Designing a minibinder against pyridoxamine 5'-phosphate oxidase

A site that mixes aromatic rings, charged side chains and exposed backbone poses a chemical problem: a binder must cover the greasy surfaces without stranding the polar groups between them. The pyridoxamine 5'-phosphate oxidase from Gammaproteobacteria presented such a site to a 94-residue minibinder. All structures and binding changes described here came from a computational model assessing predicted interfaces, not from measurement.

Target sequence: MKVLRSSSWKEREIFSFLNSIEVPMRIAANADNCPLICSIWFKFDQGSQIIMGATQGSSRLSQILQKTSKCAFEISTNNTPYRGVRGQAQVTLGKDNAKETLQVLIDRYLGDTNNDLANWLMNRADKEVLIELRPDWISSWDYSSRM

Starting binder sequence: SELLLDIVEEIINKFRSMDDDAEIEVEIDEGDNAALITMDDEDGQILIFVLIKNGELKIQFASYMKDSPFVLEVVEEVREKYQKKVEEEDEESS

A model of the two together, with the target as the first chain:
């Protein structure tokens, strides 16, 4: 993974952040008139260095990503201390292991207190499409010492 | 149910009051009497799930939104307006 020189964090800290953070990733992809920005749940596979997400196959994001193979992304804290990562990636859609990946994402972002939503999402897992981001570059910022 | 649709419309209207141009996605499941409402705004993703089951109005949202004043306000206002109506409909159909 190419870490920019301007990055506040080196690769190890970036991996730690990606493995631990529980806020959605913002993904930006070119649409006809203007880029679409939307949020998706993600997990990071450190071995492959792939950021993995999921969306419904009929979603607007899925439709856009069928026509474009590049995106930008950002993952950052919603509360102090403000810190995060951003980058640009190659993006592909897939269906292998979509149900298993969705279960991991549900556990990560809903926890054990949202059982009705979790069950409802799993009942729709047949329609899920995997989104795989392979970063071309990544950078980070960390305002912890200023807060 | 018609009550579910009324609740969904109420939530959409509250989202629109914040941002007329917000990208709102709504997935309604009349079979399960449930709906998922998603909006992306400048502060991040908002995700609200509504379920009417066994006379209970259940409203759930993702764990990362637990400190959002807007989400908490929307949830509280919908519960105040609709919880009793949900209970009354269940009693009439039981």
């Amino acid at each position: 993974m190419k870490v920019l020189r301007s990055s506040s964090w080196k690769e190890r800290e970036i991996f730690s952040f990606l493995n631990s953070i529980e806020v959605p990733m913002r993904i930006a992809a070119n649409a006809d008139n203007c880029p679409l920005i939307c949020s998706i749940w993600f997990k990071f596979d450190q071995g492959s260095q792939i950021i993995m997400g999921a969306t419904q196959g009929s979603s607007r994001l899925s439709q856009i990503l069928q026509k474009t193979s590049k995106c930008a992304f950002e993952i950052s804290t919603n509360n102090t201390p403000y810190r995060g990562v951003r980058g640009q990636a190659q993006v592909t859609l897939g269906k292998d292991n979509a149900k298993e990946t969705l279960q991991v994402l549900i556990d990560r972002y809903l926890g054990d207190t949202n059982n009705d939503l979790a069950n409802w999402l799993m009942n729709r897992a047949d329609k899920e499409v995997l989104i795989e981001l392979r970063p071309d570059w990544i950078s980070s910022w960390d305002y912890s010492s200023r807060m | 149910s018609e009550l579910l649709l009324d609740i969904v419309e109420e939530i959409i209207n509250k989202f629109r009051s914040m941002d007329d141009d917000a990208e709102i996605e709504v997935e309604i499941d009349e079979g399960d009497n449930a709906a998922l409402i998603t909006m992306d705004d400048e502060d991040g993703q908002i995700l609200i799930f509504v379920l009417i089951k066994n006379g209970e109005l259940k409203i759930q949202f993702a764990s990362y939104m637990k400190d959002s004043p807007f989400v908490l306000e929307v949830v509280e206002e919908v519960r105040e307006k609709y919880q009793k109506k949900v209970e009354e409909e269940d009693e009439e159909s039981s």

The starting binder met the target mainly through four strands. Binder E27, D29, L36 and F49 gathered around target W120, binder K58 and Q60 engaged target D116, binder D40 and Q45 hydrogen-bonded to target S39, and binder Y64 lay against target P24 and Y109. Each variant was built on the incumbent, the best design up to that point, and compared with it.

Per the model, V8A+M65V probably enhanced recognition of the target. Neither binder position, in the first helix and a loop respectively, made steady contact before or after. The backbone of binder D41 gained a hydrogen bond to target R26, but the local contacts did not explain why. This variant became the incumbent.

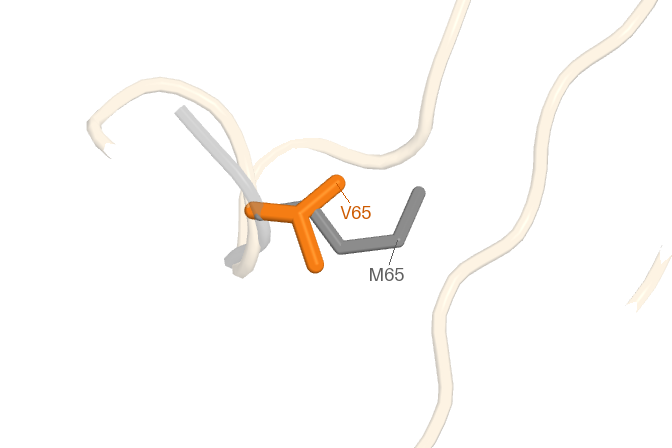
M65V, with no target residue near enough to draw; close-ups show old side chains in gray, new ones in orange and target residues in blue. In every panel, a dashed line is a polar contact in that particular model; some don't hold up in repeat predictions, and the text doesn't count them.

The F49Y+Y64F variant's affinity was estimated to be far below the incumbent's, and no reliable bound structure emerged. F49, on the third strand, had rested against target D116, L117 and W120, while Y64, on the fourth, had hydrogen-bonded to target W41. Adding a hydroxyl to the first ring may have crowded it, and removing one from the second eliminated that bonding group.

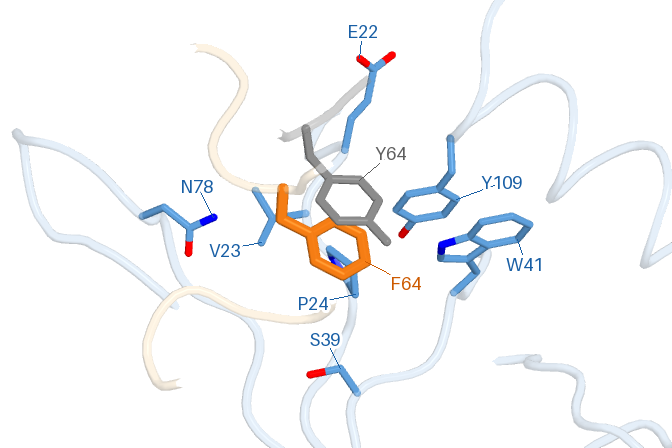
Y64F, overlaid on the earlier design's pose, near target P24, W41 and Y109.

For D40S+E42Y+Q60A+A62I, binding was expected to be much weaker, with the complex left uncertain. Binder D40 had hydrogen-bonded to both side chain and backbone of target S39, and binder Q60 to target D116 and the L117 backbone. E42 and A62 had only grazed the target. Shortening two polar anchors was a plausible cause.

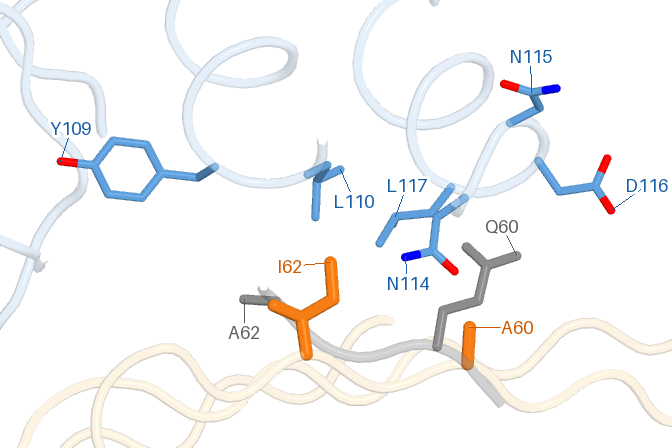
Q60A and A62I beside target Y109, L110 and N114 to L117.

After E42V+Q60I, the binder was predicted to hold on far more loosely and could not be placed with confidence. Loop residue E42 had merely brushed target R26, so suspicion fell on position 60, where isoleucine could not reproduce glutamine's hydrogen bonds.

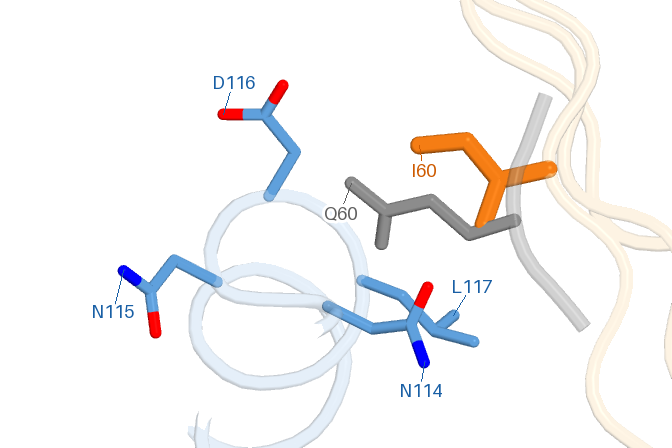
Q60I beside target N114, N115, D116 and L117.

Introducing I59V+Y64W produced a stronger binder in the model. Position 59 had no lasting contact in either form. W64 kept the tyrosine's packing against target P24 and Y109, traded its hydrogen bond to target W41 for packing, and made a backbone hydrogen bond to target N78. Binder Q45 now hydrogen-bonded to W41, and binder E27 packed against target R124. The broader indole probably covered this aromatic patch better, and both substitutions were carried forward.

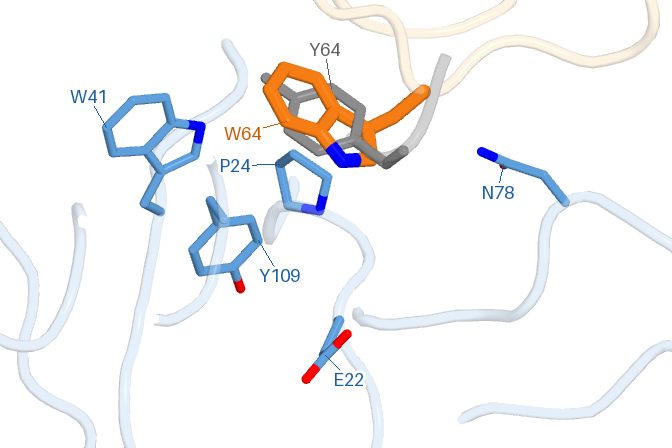
Y64W among target E22, P24, W41, N78 and Y109.

According to the model, F49E+K58F severely impaired recognition, leaving no dependable binding mode. It replaced the binder's ring against target L117 and W120 with a carboxylate, and removed the salt bridge from binder K58 to target D116. The acidic D116 would thus have gained a like-charged neighbor while losing its counterion.

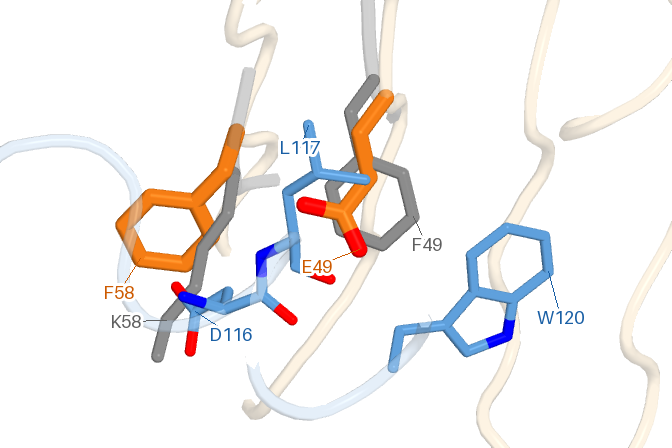
F49E and K58F, superimposed on the earlier pose, with target D116, L117 and W120.

The affinity of E27H+A34R was estimated to be much lower, and its placement was unresolved. E27, on the first strand, had formed a salt bridge with target R124 and a hydrogen bond with target Q56; A34, on the second, had packed against target W120. The variant withdrew negative charge near R124 and put a long cation where a methyl group had fitted.

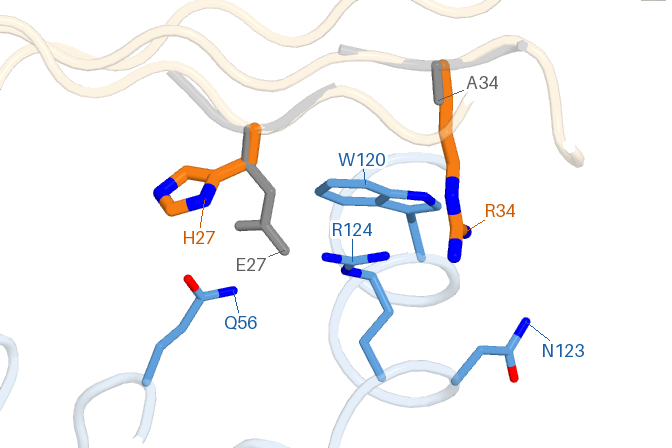
E27H and A34R, laid over the earlier pose, near target Q56, W120 and R124.

With D32L+A34I+L36Y+V65G, far weaker binding was expected, and no convincing complex formed. Binder D32, A34 and L36 had all touched target W120, D32 also through a hydrogen bond, whereas V65 had only skimmed target N78. Enlarging positions 34 and 36 together may have left too little room for the target's indole.

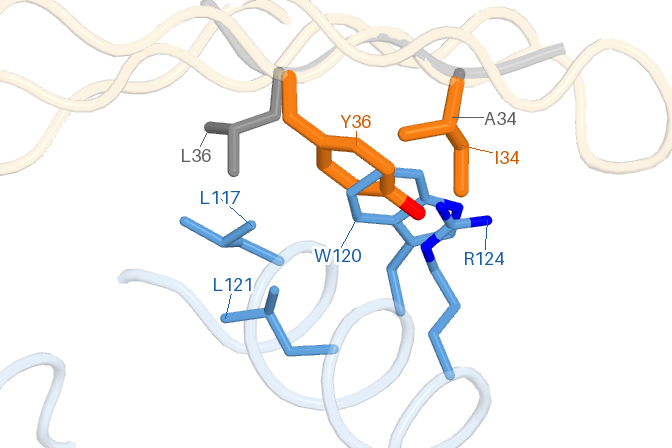
L36Y and A34I, overlaid on the earlier pose, facing target L117, W120, L121 and R124.

After L36F+Q45L, the predicted grip was much looser and the orientation uncertain. Binder L36 had fitted against target L117 and W120, where a rigid ring might not. On the third strand, leucine could not replace Q45's hydrogen bonds to target W41 and the S39 backbone. Either substitution could have been responsible.

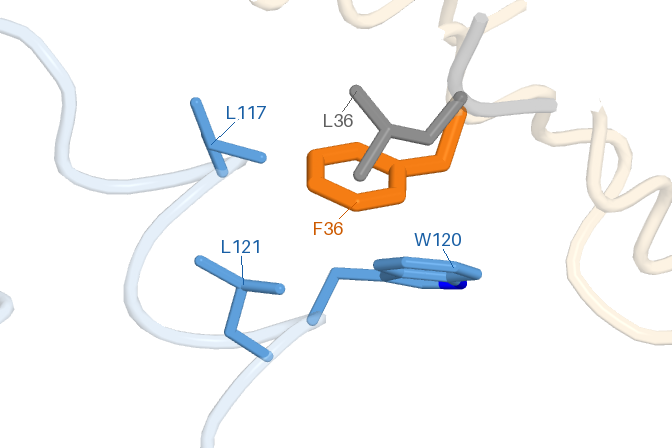
L36F beside target L117, W120 and L121.

Swapping in D20P+G31E+Q60E+S63A gave a binder computed to be stronger. Only position 60 was in steady contact. Like glutamine, E60 hydrogen-bonded to the backbone of target D116 and L117; it added the N115 backbone but lost the bond to the D116 side chain. A carboxylate suits a run of backbone NH groups, which may have offset the like charge of D116. Elsewhere, binder D29 gained a hydrogen bond to target W120, binder D32 lost its hold there, and binder E27 stopped packing against target R124. No substitution could be credited alone, and all four entered the incumbent.

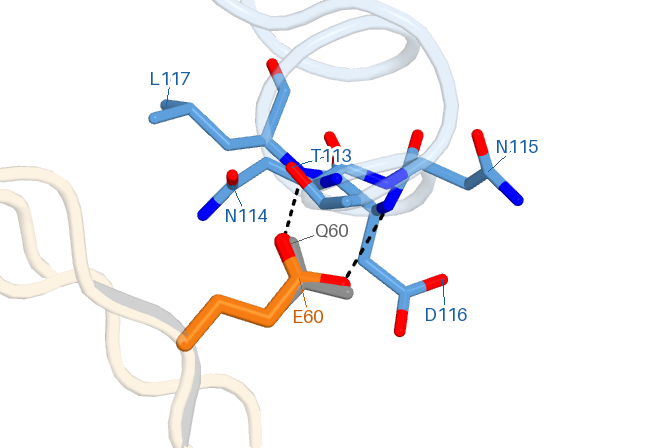
Q60E beside the target stretch from T113 to L117.

The model indicated that E27W+D32L+F49M+E60N greatly impaired recognition, with no trustworthy pose. Binder D32 was by now marginal, but the other substitutions removed the salt bridge to target R124, the ring against target W120 and some of position 60's reach toward the target backbone.

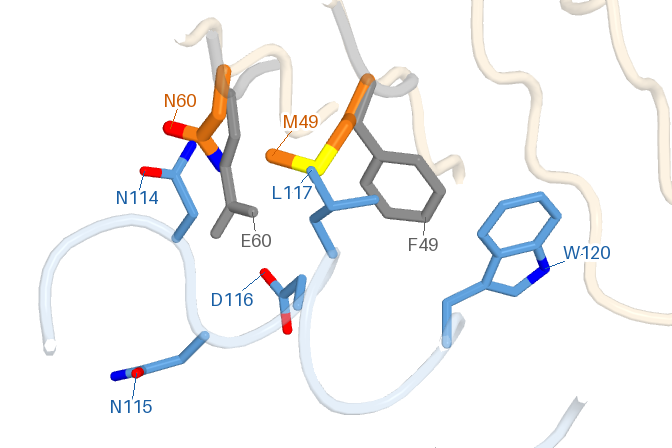
F49M and E60N, superimposed on the earlier pose, near target N114 to L117 and W120.

The estimated affinity of E27Q+F49M fell far short of the incumbent's, and its docking was unreliable. Both substitutions were chemically mild: glutamine kept glutamate's shape, and methionine remained hydrophobic. This suggested that the charge facing target R124, the flat ring against target L117 and W120, or both, mattered specifically.

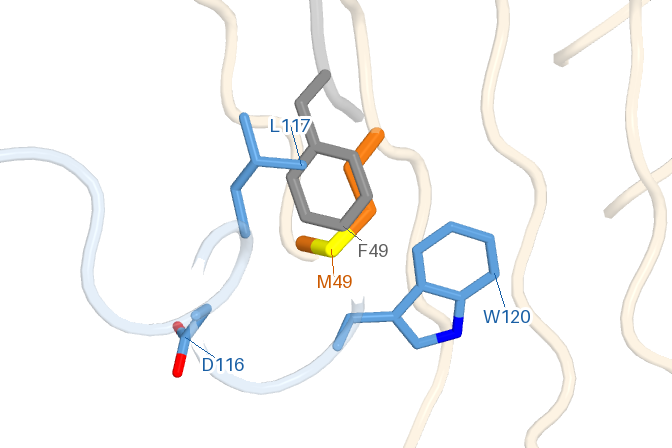
F49M beside target D116, L117 and W120.

For E27V+D29Q+F49I+E60R, the expectation was much weaker binding, without a settled complex. Binder E27, D29 and F49 had all lain against target W120, and E27's salt bridge was again forfeited. Arginine at 60 might seem to complement target D116, but it could not accept hydrogen bonds from backbone NH groups as glutamate could.

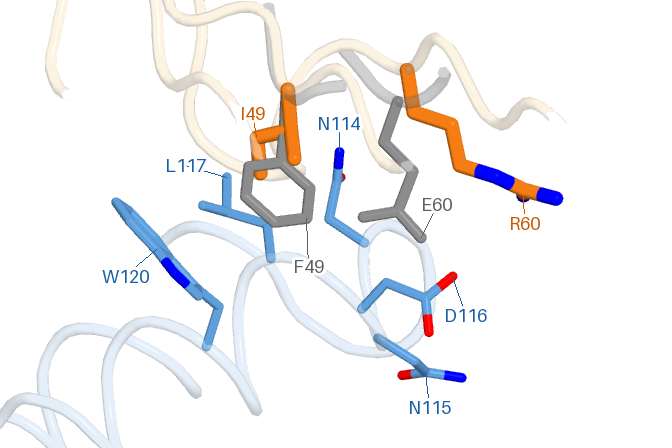
E60R and F49I, laid over the earlier pose, with target N114 to L117 and W120.

After D32N+Q45R+E60R+K66I, the modelled hold was far looser and no clear arrangement emerged. Binder loop residues D32 and K66 had scarcely met the target. The likelier causes were the arginines, which put bulky cations where binder Q45 had bonded to target S39 and W41, and binder E60 to the target backbone.

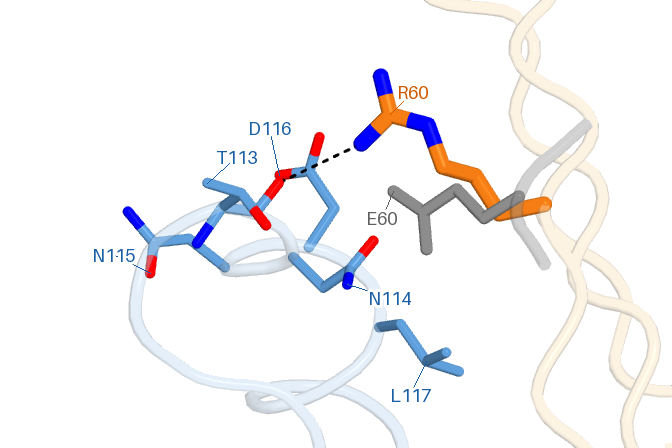
E60R beside target T113, N114, N115, D116 and L117.

Introducing E60L+F61A yielded a much weaker predicted binder of uncertain placement. Leucine offered nothing polar to the backbone of target N115 to L117. Binder F61 had bonded to target N114 through its own backbone, which alanine retained, so E60L was the more obvious suspect.

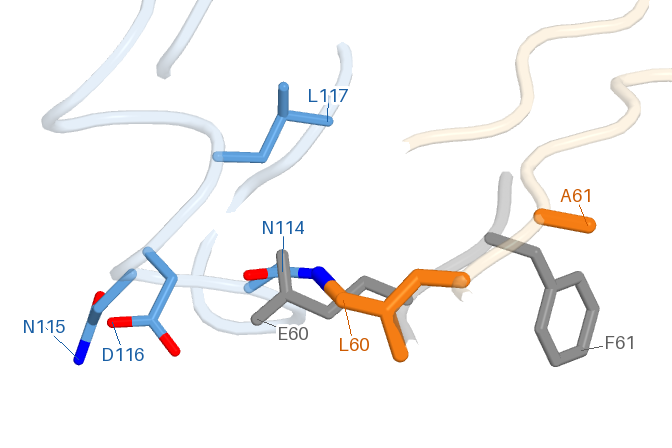
E60L and F61A near target N114, N115, D116 and L117.

Per the model, W64Y+V65M+S68E+V71A sharply impaired recognition, although a bound structure was still obtained. Binder Y64 hydrogen-bonded to target W41 but lost tryptophan's packing on W41 and L110 and its backbone bond to N78. Binder M65 gained contact with target V23 and T77, while positions 68 and 71 stayed out of contact. Binder D40 also lost packing on target C38 and S39, and binder Q45 its bond to W41. Restoring the starting residues at 64 and 65 had plausibly undone earlier gains.

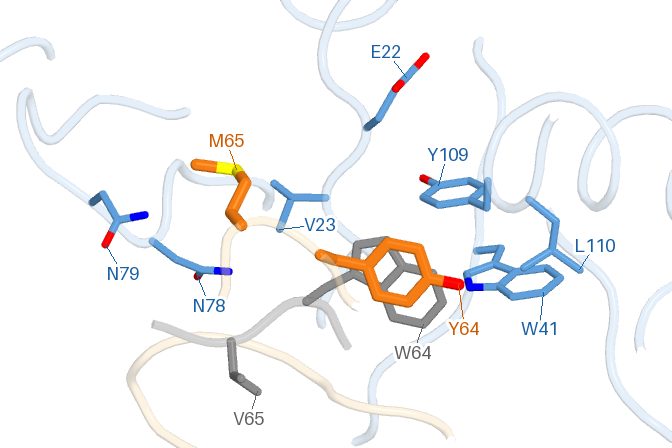
W64Y and V65M among target V23, W41, N78, Y109 and L110.

The affinity of A34Y+D40S+D43Y+W64V was estimated to be far lower, with no credible pose. Binder D43 had been peripheral, near target R26. However, valine could hardly cover the patch beneath binder W64, serine shortened the reach toward target S39, and tyrosine may have crowded target W120.

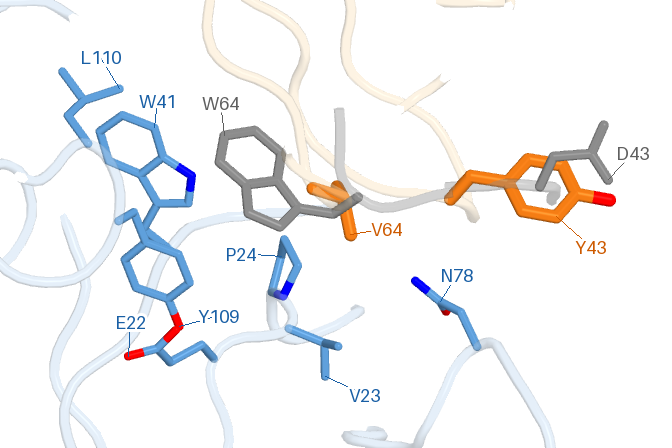
W64V and D43Y, with target residues including P24, W41, N78, Y109 and L110.

For E23Q+F61S, binding was expected to be on par with the incumbent's. Binder Q23 lightly touched target I37, and binder S61 preserved the backbone hydrogen bond to target N114, suggesting that the ring at 61 was dispensable. Binder E60 lost its bond to the target N115 backbone without evident cost. The incumbent was retained.

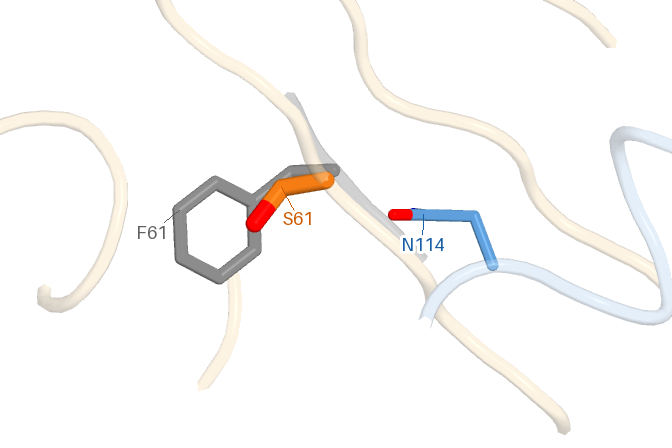
F61S beside target N114.

The best design overall therefore carried V8A+D20P+G31E+I59V+Q60E+S63A+Y64W+M65V. It had a confidently modelled interface and was predicted to bind far better than the starting design.

Final binder sequence: SELLLDIAEEIINKFRSMDPDAEIEVEIDEEDNAALITMDDEDGQILIFVLIKNGELKVEFAAWVKDSPFVLEVVEEVREKYQKKVEEEDEESS

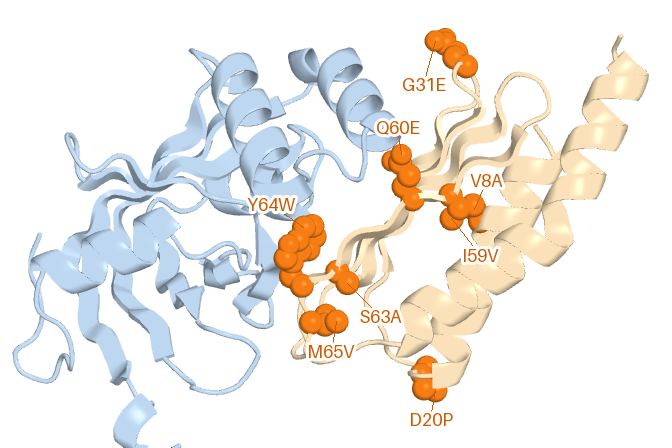
The final complex, with the target pale blue, the binder pale orange and side chains differing from the start as orange spheres.

Since substitutions always came in groups, individual preferences remained inferences. Around target L117 and W120, the predictions favored phenylalanine at binder position 49, compact hydrophobic residues at 34 and 36, and acids at 27 and 29, with E27 pairing with target R124. Along target N114 to L117, they favored a long hydrogen-bond acceptor at binder position 60, glutamate or glutamine, with binder K58 countering target D116. Around target S39 and W41, they favored binder D40 and Q45, together with tryptophan at 64 spanning target P24, W41, Y109 and L110. They argued against added bulk beside target W120, loss of the charge facing target R124, a smaller side chain at binder position 64, and short, hydrophobic or cationic residues at binder position 60.